Fitting a nanobody to a ribonuclease P protein

A glutamate stands at the end of a helix on this target, an acidic side chain that follows a pair of lysines and leads into a loop. The target is the ribonuclease P protein component from Candidatus Levybacteria bacterium RBG_16_35_6, and the binder is a 118-residue nanobody. All structures and binding changes here are computed predictions, not measurements.

Target: MLAKKNRLPAKASTRHFLIKIDASFFILKVGENKEKESRFSFVVSKNLDKRATARNRIKRQFRRFIEENCYRIRPGFDFLFKVKNQAIGKKTQEIHKQLENVLKKEGLINEKNSS

Starting nanobody: QVQLVESGGGLVQPGGSLRLSCAASGFTFSSYWMNWYRQVPGQGLEWVTSILLAGSAFYADSVKGRFTVSRDNPKSTVSLQMNSLKPEDTGVYYCMARNVFRSPIKHWGQGTQVTVSS

Numbering runs sequentially along each chain, without an antibody scheme. Every substitution is in the nanobody, and each mutant is built on, and compared with, the best design so far.

1. The first substitution is p.Ser56Arg in CDR2. The starting design has no reliably modelled position on the target, so the serine has no known partners. For binding, the substitution is predicted to be harmful. The mutant cannot be placed reliably either, leaving no contacts to explain the result.

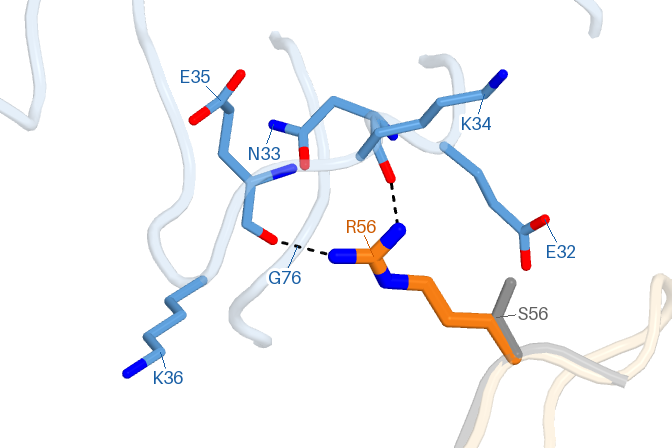
p.Ser56Arg near target Glu32, Lys34 and Glu35, with the old binder overlaid on the new pose (old side chain gray, new orange, target residues blue). Throughout, dashed lines are the polar contacts of just the one model drawn; the text counts only contacts that most of the models share.

2. With p.Tyr59Ile, another CDR2 residue without assignable contacts changes. The mutant is a stronger predicted binder than the start and becomes the best design so far. Ile59 makes no lasting contact with the target, so its effect may be indirect, perhaps on how the loop sits.

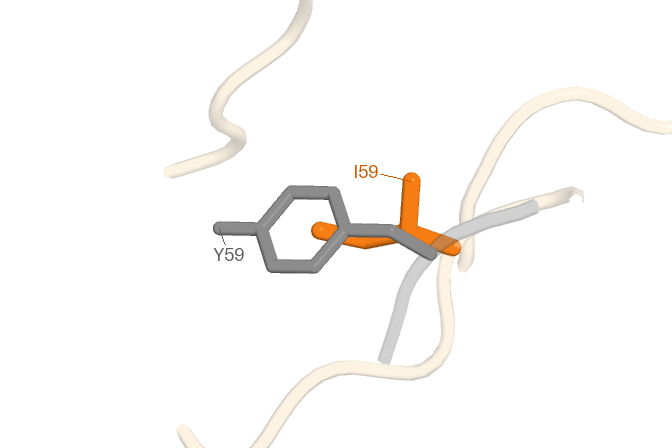
p.Tyr59Ile, with no target residue close enough to draw.

3. CDR2's Leu52 rests against target Ile19 and Glu106. With p.Leu52Gln, the modelled interface binds far worse. The nanobody no longer settles into a dependable position, probably because a polar amide is a poor replacement for leucine beside a hydrophobic isoleucine.

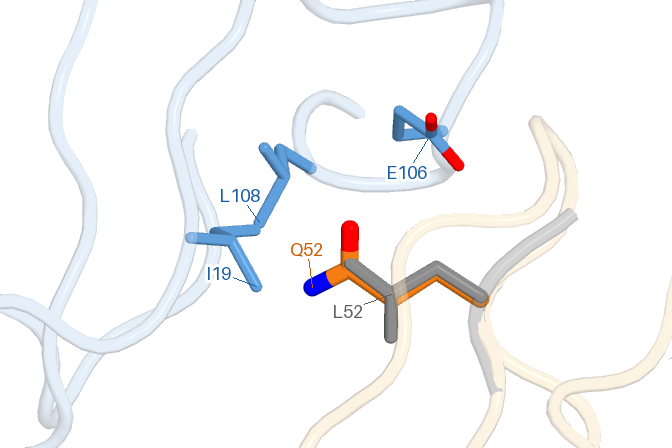
p.Leu52Gln overlaid on the earlier pose, with target Ile19, Glu106 and Leu108.

4. The pair p.Leu52Val/p.Val100Ile shortens that same leucine and lengthens a CDR3 valine lying against target Arg74. Predicted affinity turns out much lower, and the binding position becomes uncertain. Both side chains remain hydrophobic, which suggests that shape matters too, though neither substitution can be blamed alone.

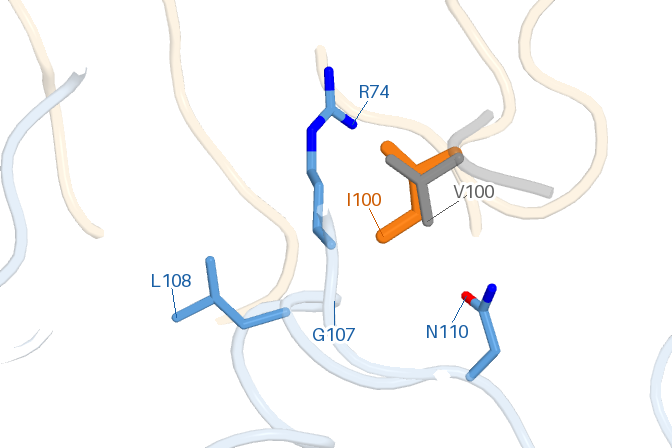
p.Val100Ile overlaid on the earlier pose, with target Arg74, Gly107, Leu108 and Asn110.

5. Next, p.Leu52Glu puts an acid where leucine meets target Ile19 and Glu106. For predicted binding, this is very harmful, and no convincing complex emerges. Repulsion from Glu106 may contribute, but the neutral replacements also fare badly, so the likelier common cause is losing leucine's hydrophobic fit.

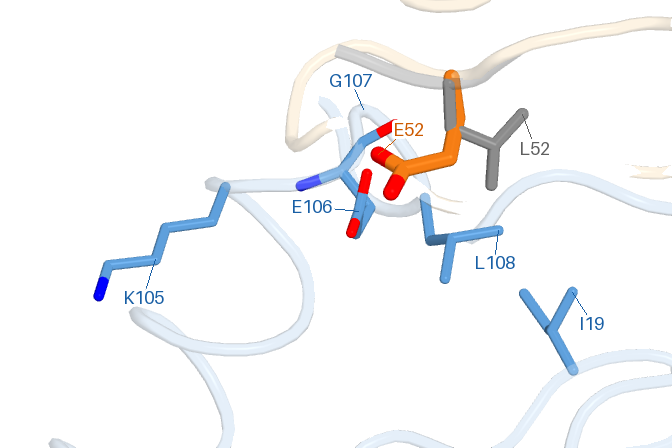
p.Leu52Glu overlaid on the earlier pose, with target Ile19, Glu106 and Leu108.

6. In p.Leu53Phe/p.Arg102Lys, the CDR2 leucine being replaced shares a backbone-to-backbone hydrogen bond with target Glu106 and leans on it and Gly107. The CDR3 arginine has no consistent partner. This mutant is a much weaker predicted binder, with no trustworthy placement. A ring might disturb the close backbone approach, but the lysine's share is unknown.

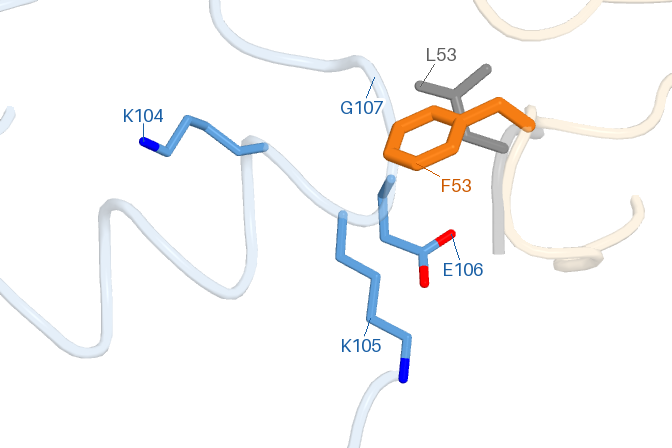
p.Leu53Phe beside target Lys104, Lys105, Glu106 and Gly107.

7. Two CDR3 residues change in p.Arg98Glu/p.Ser103Gln. Arg98 sits near the equally positive target Arg74, while Ser103 makes no regular contact. The modelled interface binds better, and both substitutions are kept. Glu98 forms a salt bridge with Arg74, and Gln103 stays clear of the target. Turning repulsion into attraction is a plausible explanation, although the pair is not separated.

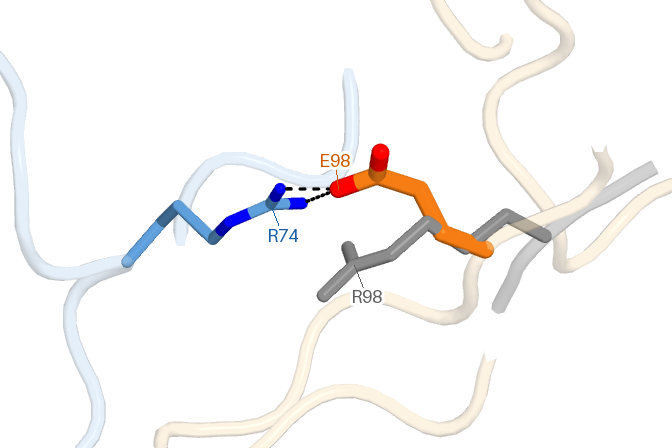
p.Arg98Glu with target Arg74.

8. CDR2's Phe58 covers a hydrophobic patch of target Leu18, Ile19, Val30 and Phe77. Following p.Phe58Ile, computed affinity is lower. Isoleucine keeps the other partners but loses Val30, suggesting that it has suitable chemistry and too little reach.

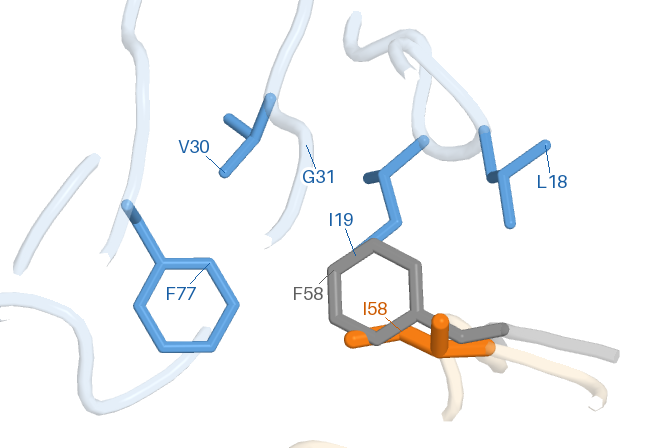
p.Phe58Ile with target Leu18, Ile19, Val30, Gly31 and Phe77.

9. CDR3's Phe101 only grazes target Arg74 and Asn110. For binding, p.Phe101Gln is predicted to be beneficial, and it is carried forward. Glutamine brushes the same residues just as lightly, so contacts do not explain the gain. An amide may simply suit this polar edge better than a ring.

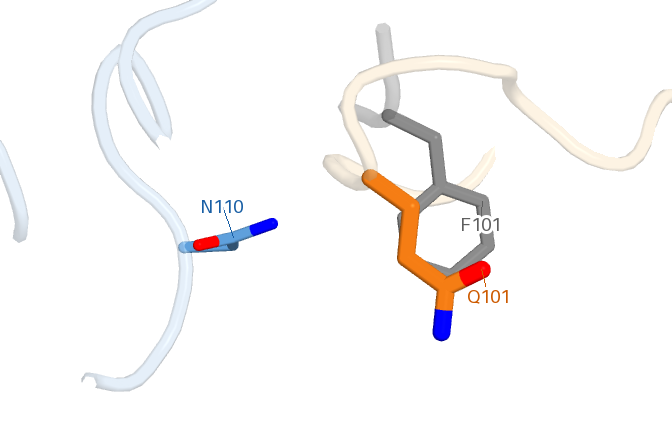
p.Phe101Gln with target Asn110.

10. The next mutant is p.Gly55Asn/p.Arg102Tyr. CDR2's Gly55 skims target Glu106. Arg102 by now makes a salt bridge with target Glu37, hydrogen-bonds to the backbone of Tyr71 and Ile73, and touches Pro75. The mutant is a weaker predicted binder. Asn55 still skims Glu106, while Tyr102 trades the arginine's contacts for packing against target Tyr71 and Arg72. The lost polar bonds could be the cost, as could giving up glycine's flexibility.

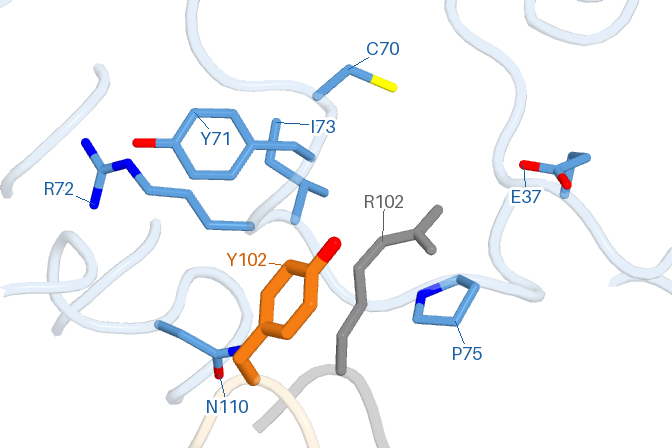
p.Arg102Tyr with target Glu37, Tyr71, Arg72, Ile73 and Pro75.

11. With p.Phe58Asn, a small amide replaces the ring lying across target Leu18, Ile19, Val30, Gly31 and Phe77. The interface is predicted to bind far worse. Asn58 reaches only Leu18 and Ile19, and the nanobody's Ser56 also slips off Ile19. Losing hydrophobic character as well as size probably explains the steeper drop than with isoleucine.

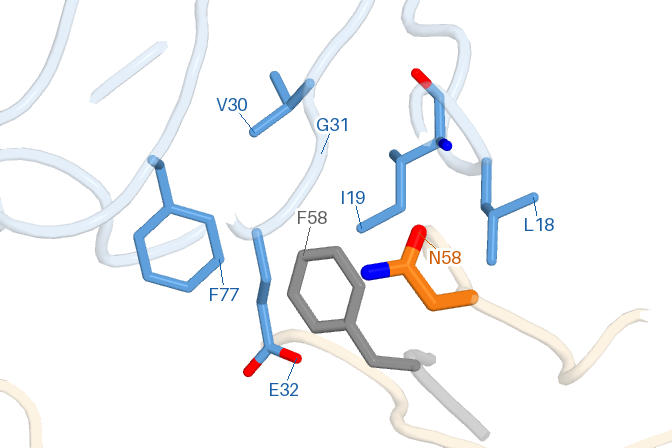
p.Phe58Asn with target Leu18, Ile19, Val30, Gly31 and Phe77.

12. In p.Phe58Thr/p.Glu98Leu, that ring changes along with the glutamate paired to target Arg74. Expected affinity is far lower, and the complex has no dependable arrangement. Threonine is probably too small for the patch and leucine cannot form a salt bridge, so either could be responsible.

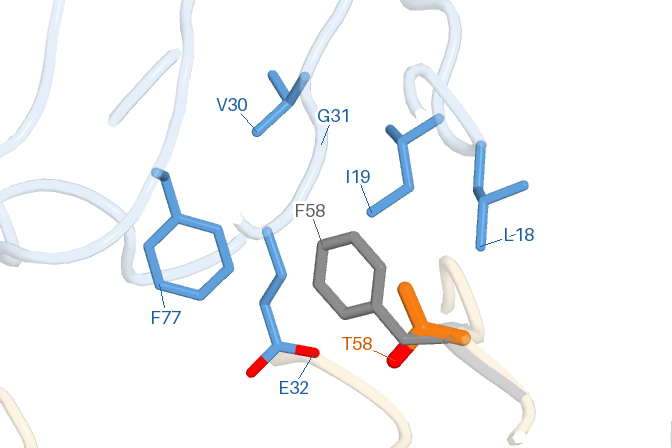
p.Phe58Thr overlaid on the earlier pose, with target Leu18, Ile19, Val30 and Phe77.

13. CDR1's Ser31 has no persistent contact with the target. For predicted binding, p.Ser31Asp is essentially inconsequential, and serine stays. The aspartate finds no partner either, so its charge apparently has little to attract or repel.

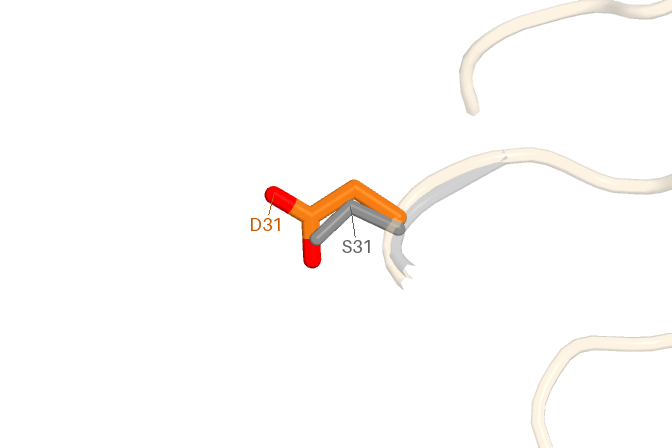
p.Ser31Asp, with no target residue near enough to show.

14. CDR2's Ala54 nestles against target Lys105 and Glu106, hydrogen-bonding to the latter through its own backbone. The p.Ala54Glu mutant is a far weaker predicted binder. All those contacts survive, so they do not account for the loss. A larger side chain may fit this helix end poorly, and an acid beside Glu106 could add repulsion.

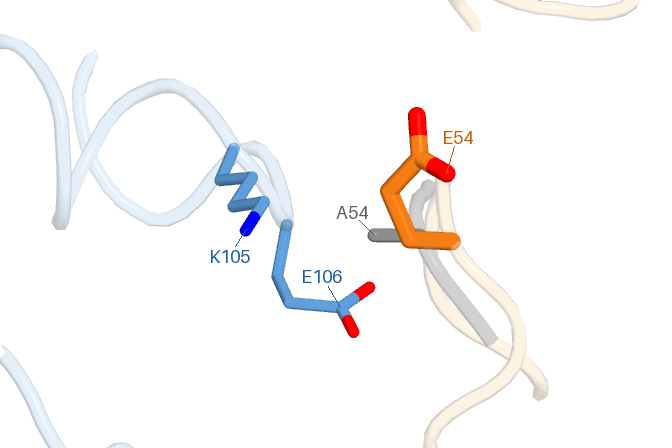
p.Ala54Glu with target Lys105 and Glu106.

15. The pair p.Leu53Gln/p.Gly55Tyr alters the leucine that packs against target Glu106 and Gly107 and bonds to Glu106 through its backbone, plus the glycine that grazes Glu106. The computed interface binds much worse, and the nanobody's placement becomes unreliable. This stretch of CDR2 may need its original shape, though neither position has been changed alone.

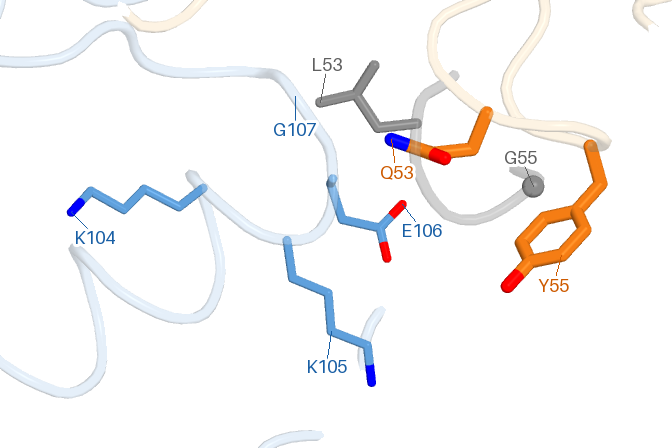
p.Leu53Gln/p.Gly55Tyr beside target Lys104, Lys105, Glu106 and Gly107.

16. In p.Ala54Asn/p.Asn99Trp, the alanine against target Lys105 and Glu106 grows, as does a CDR3 asparagine in faint contact with target Arg74. Predicted affinity falls sharply, with no clear binding position left. This fits a preference for a small residue at 54, but the bulky tryptophan could also be the cause.

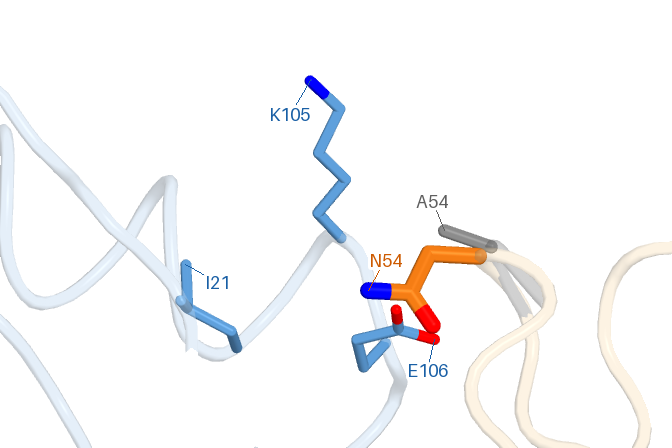
p.Ala54Asn overlaid on the earlier pose, with target Ile21, Lys105 and Glu106.

17. The nanobody's Pro104, in CDR3, makes only glancing contact with target Arg74. For binding, p.Pro104Asp is predicted to be beneficial, and it is adopted. The aspartate has no stable partner, but other contacts shift: Gln103 hydrogen-bonds to target Arg74, Gln101 settles against target Asn110, and Leu52 reaches target Leu108. Meanwhile, Arg102 lets go of target Glu37 and Pro75, so that salt bridge appears dispensable. Removing proline may let the loop reseat, and extra negative charge may suit the surroundings of Arg74.

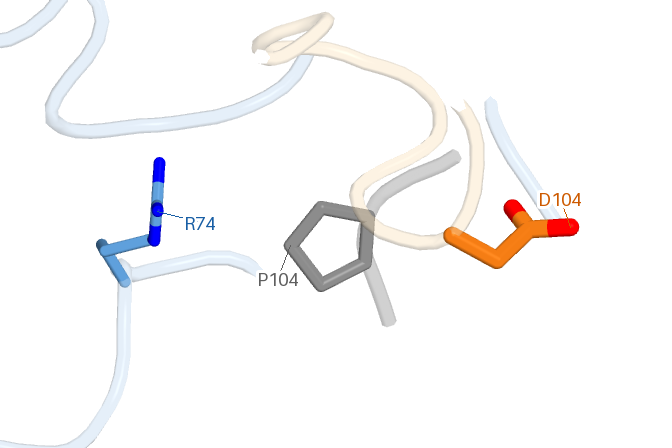
p.Pro104Asp with target Arg74.

18. Ser56 now touches target Ile19 and hydrogen-bonds to target Glu106 through both backbone and side chain. The p.Ser56Thr mutant is a much weaker predicted binder. Threonine keeps the packing and the side-chain bond but loses the backbone bond. Leu52 also leaves target Ile19, and Phe58 leaves target Gly31. Even an added methyl seems to unsettle the loop, and a need for a small residue would also fit the arginine result.

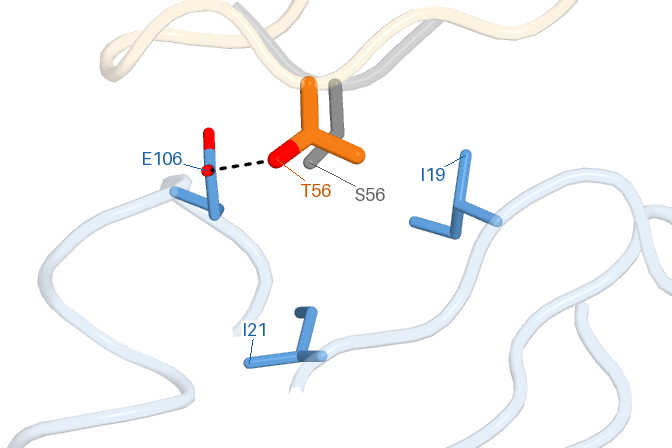
p.Ser56Thr with target Ile19, Ile21 and Glu106.

19. CDR1's Trp33 spans target Arg74, Phe77, Gly107 and Leu108 and hydrogen-bonds to the backbone of Glu106. With p.Trp33Gln, the modelled interface binds worse. Gln33 makes only a hydrogen bond to Arg74. Ser56 gains packing against Glu106 and Val100 shifts from Gly107 to Arg74, but Leu53 loses its backbone-to-backbone bond with Glu106 and Gln103 its bond with Arg74. The broad indole probably supports neighboring contacts as well as making its own.

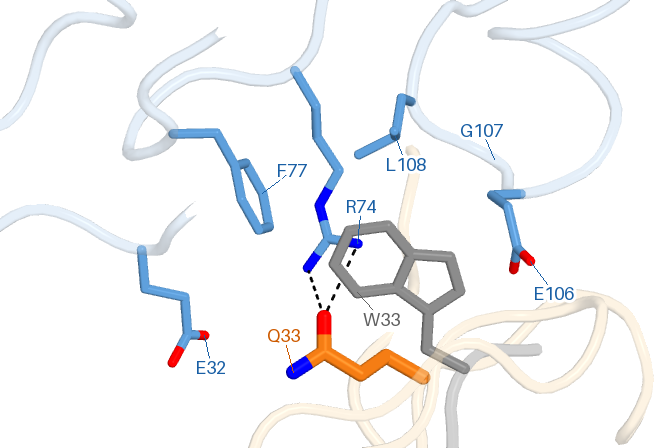
p.Trp33Gln with target Arg74, Phe77, Glu106, Gly107 and Leu108.

The best design overall is mutant 17, carrying p.Tyr59Ile/p.Arg98Glu/p.Phe101Gln/p.Ser103Gln/p.Pro104Asp. Its interface is modelled with confidence, and its predicted binding is far better than that of the start.

Final nanobody: QVQLVESGGGLVQPGGSLRLSCAASGFTFSSYWMNWYRQVPGQGLEWVTSILLAGSAFIADSVKGRFTVSRDNPKSTVSLQMNSLKPEDTGVYYCMAENVQRQDIKHWGQGTQVTVSS

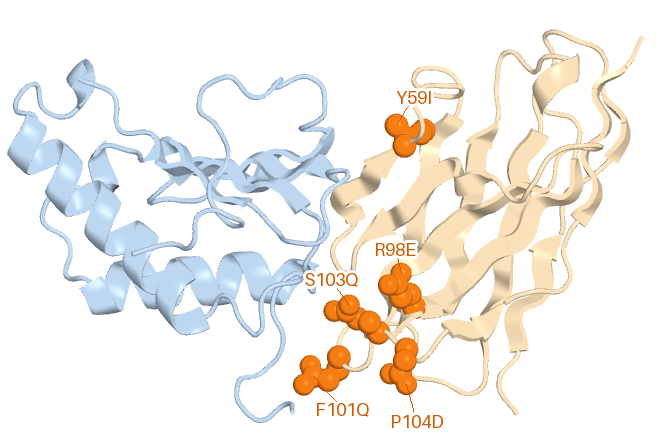
The final complex, with the target pale blue, the nanobody pale orange and the substituted side chains as orange spheres.

The predictions favor a binder that fits closely around target Glu106. CDR2 does this with hydrogen bonds from the backbones of Leu53 and Ala54 and from Ser56, while Leu52 packs between Glu106 and the hydrophobic Ile19 and Leu108. Leucine is preferred at 52, and small side chains at 54 and 56. Large aromatics carry the neighboring surface: Phe58 over the target's Leu18, Ile19, Val30 and Phe77, and Trp33 across its Arg74, Phe77, Gly107 and Leu108.

Around target Arg74 and Asn110, the predictions favor an acidic, polar CDR3, with Glu98 for the salt bridge, glutamines at 101 and 103, and aspartate in place of proline at 104. Ile59 is favored without touching the target. The changes to avoid are shrinking either aromatic, making position 52 polar, enlarging the small CDR2 residues near Glu106 and, probably, facing Arg74 with another positive charge.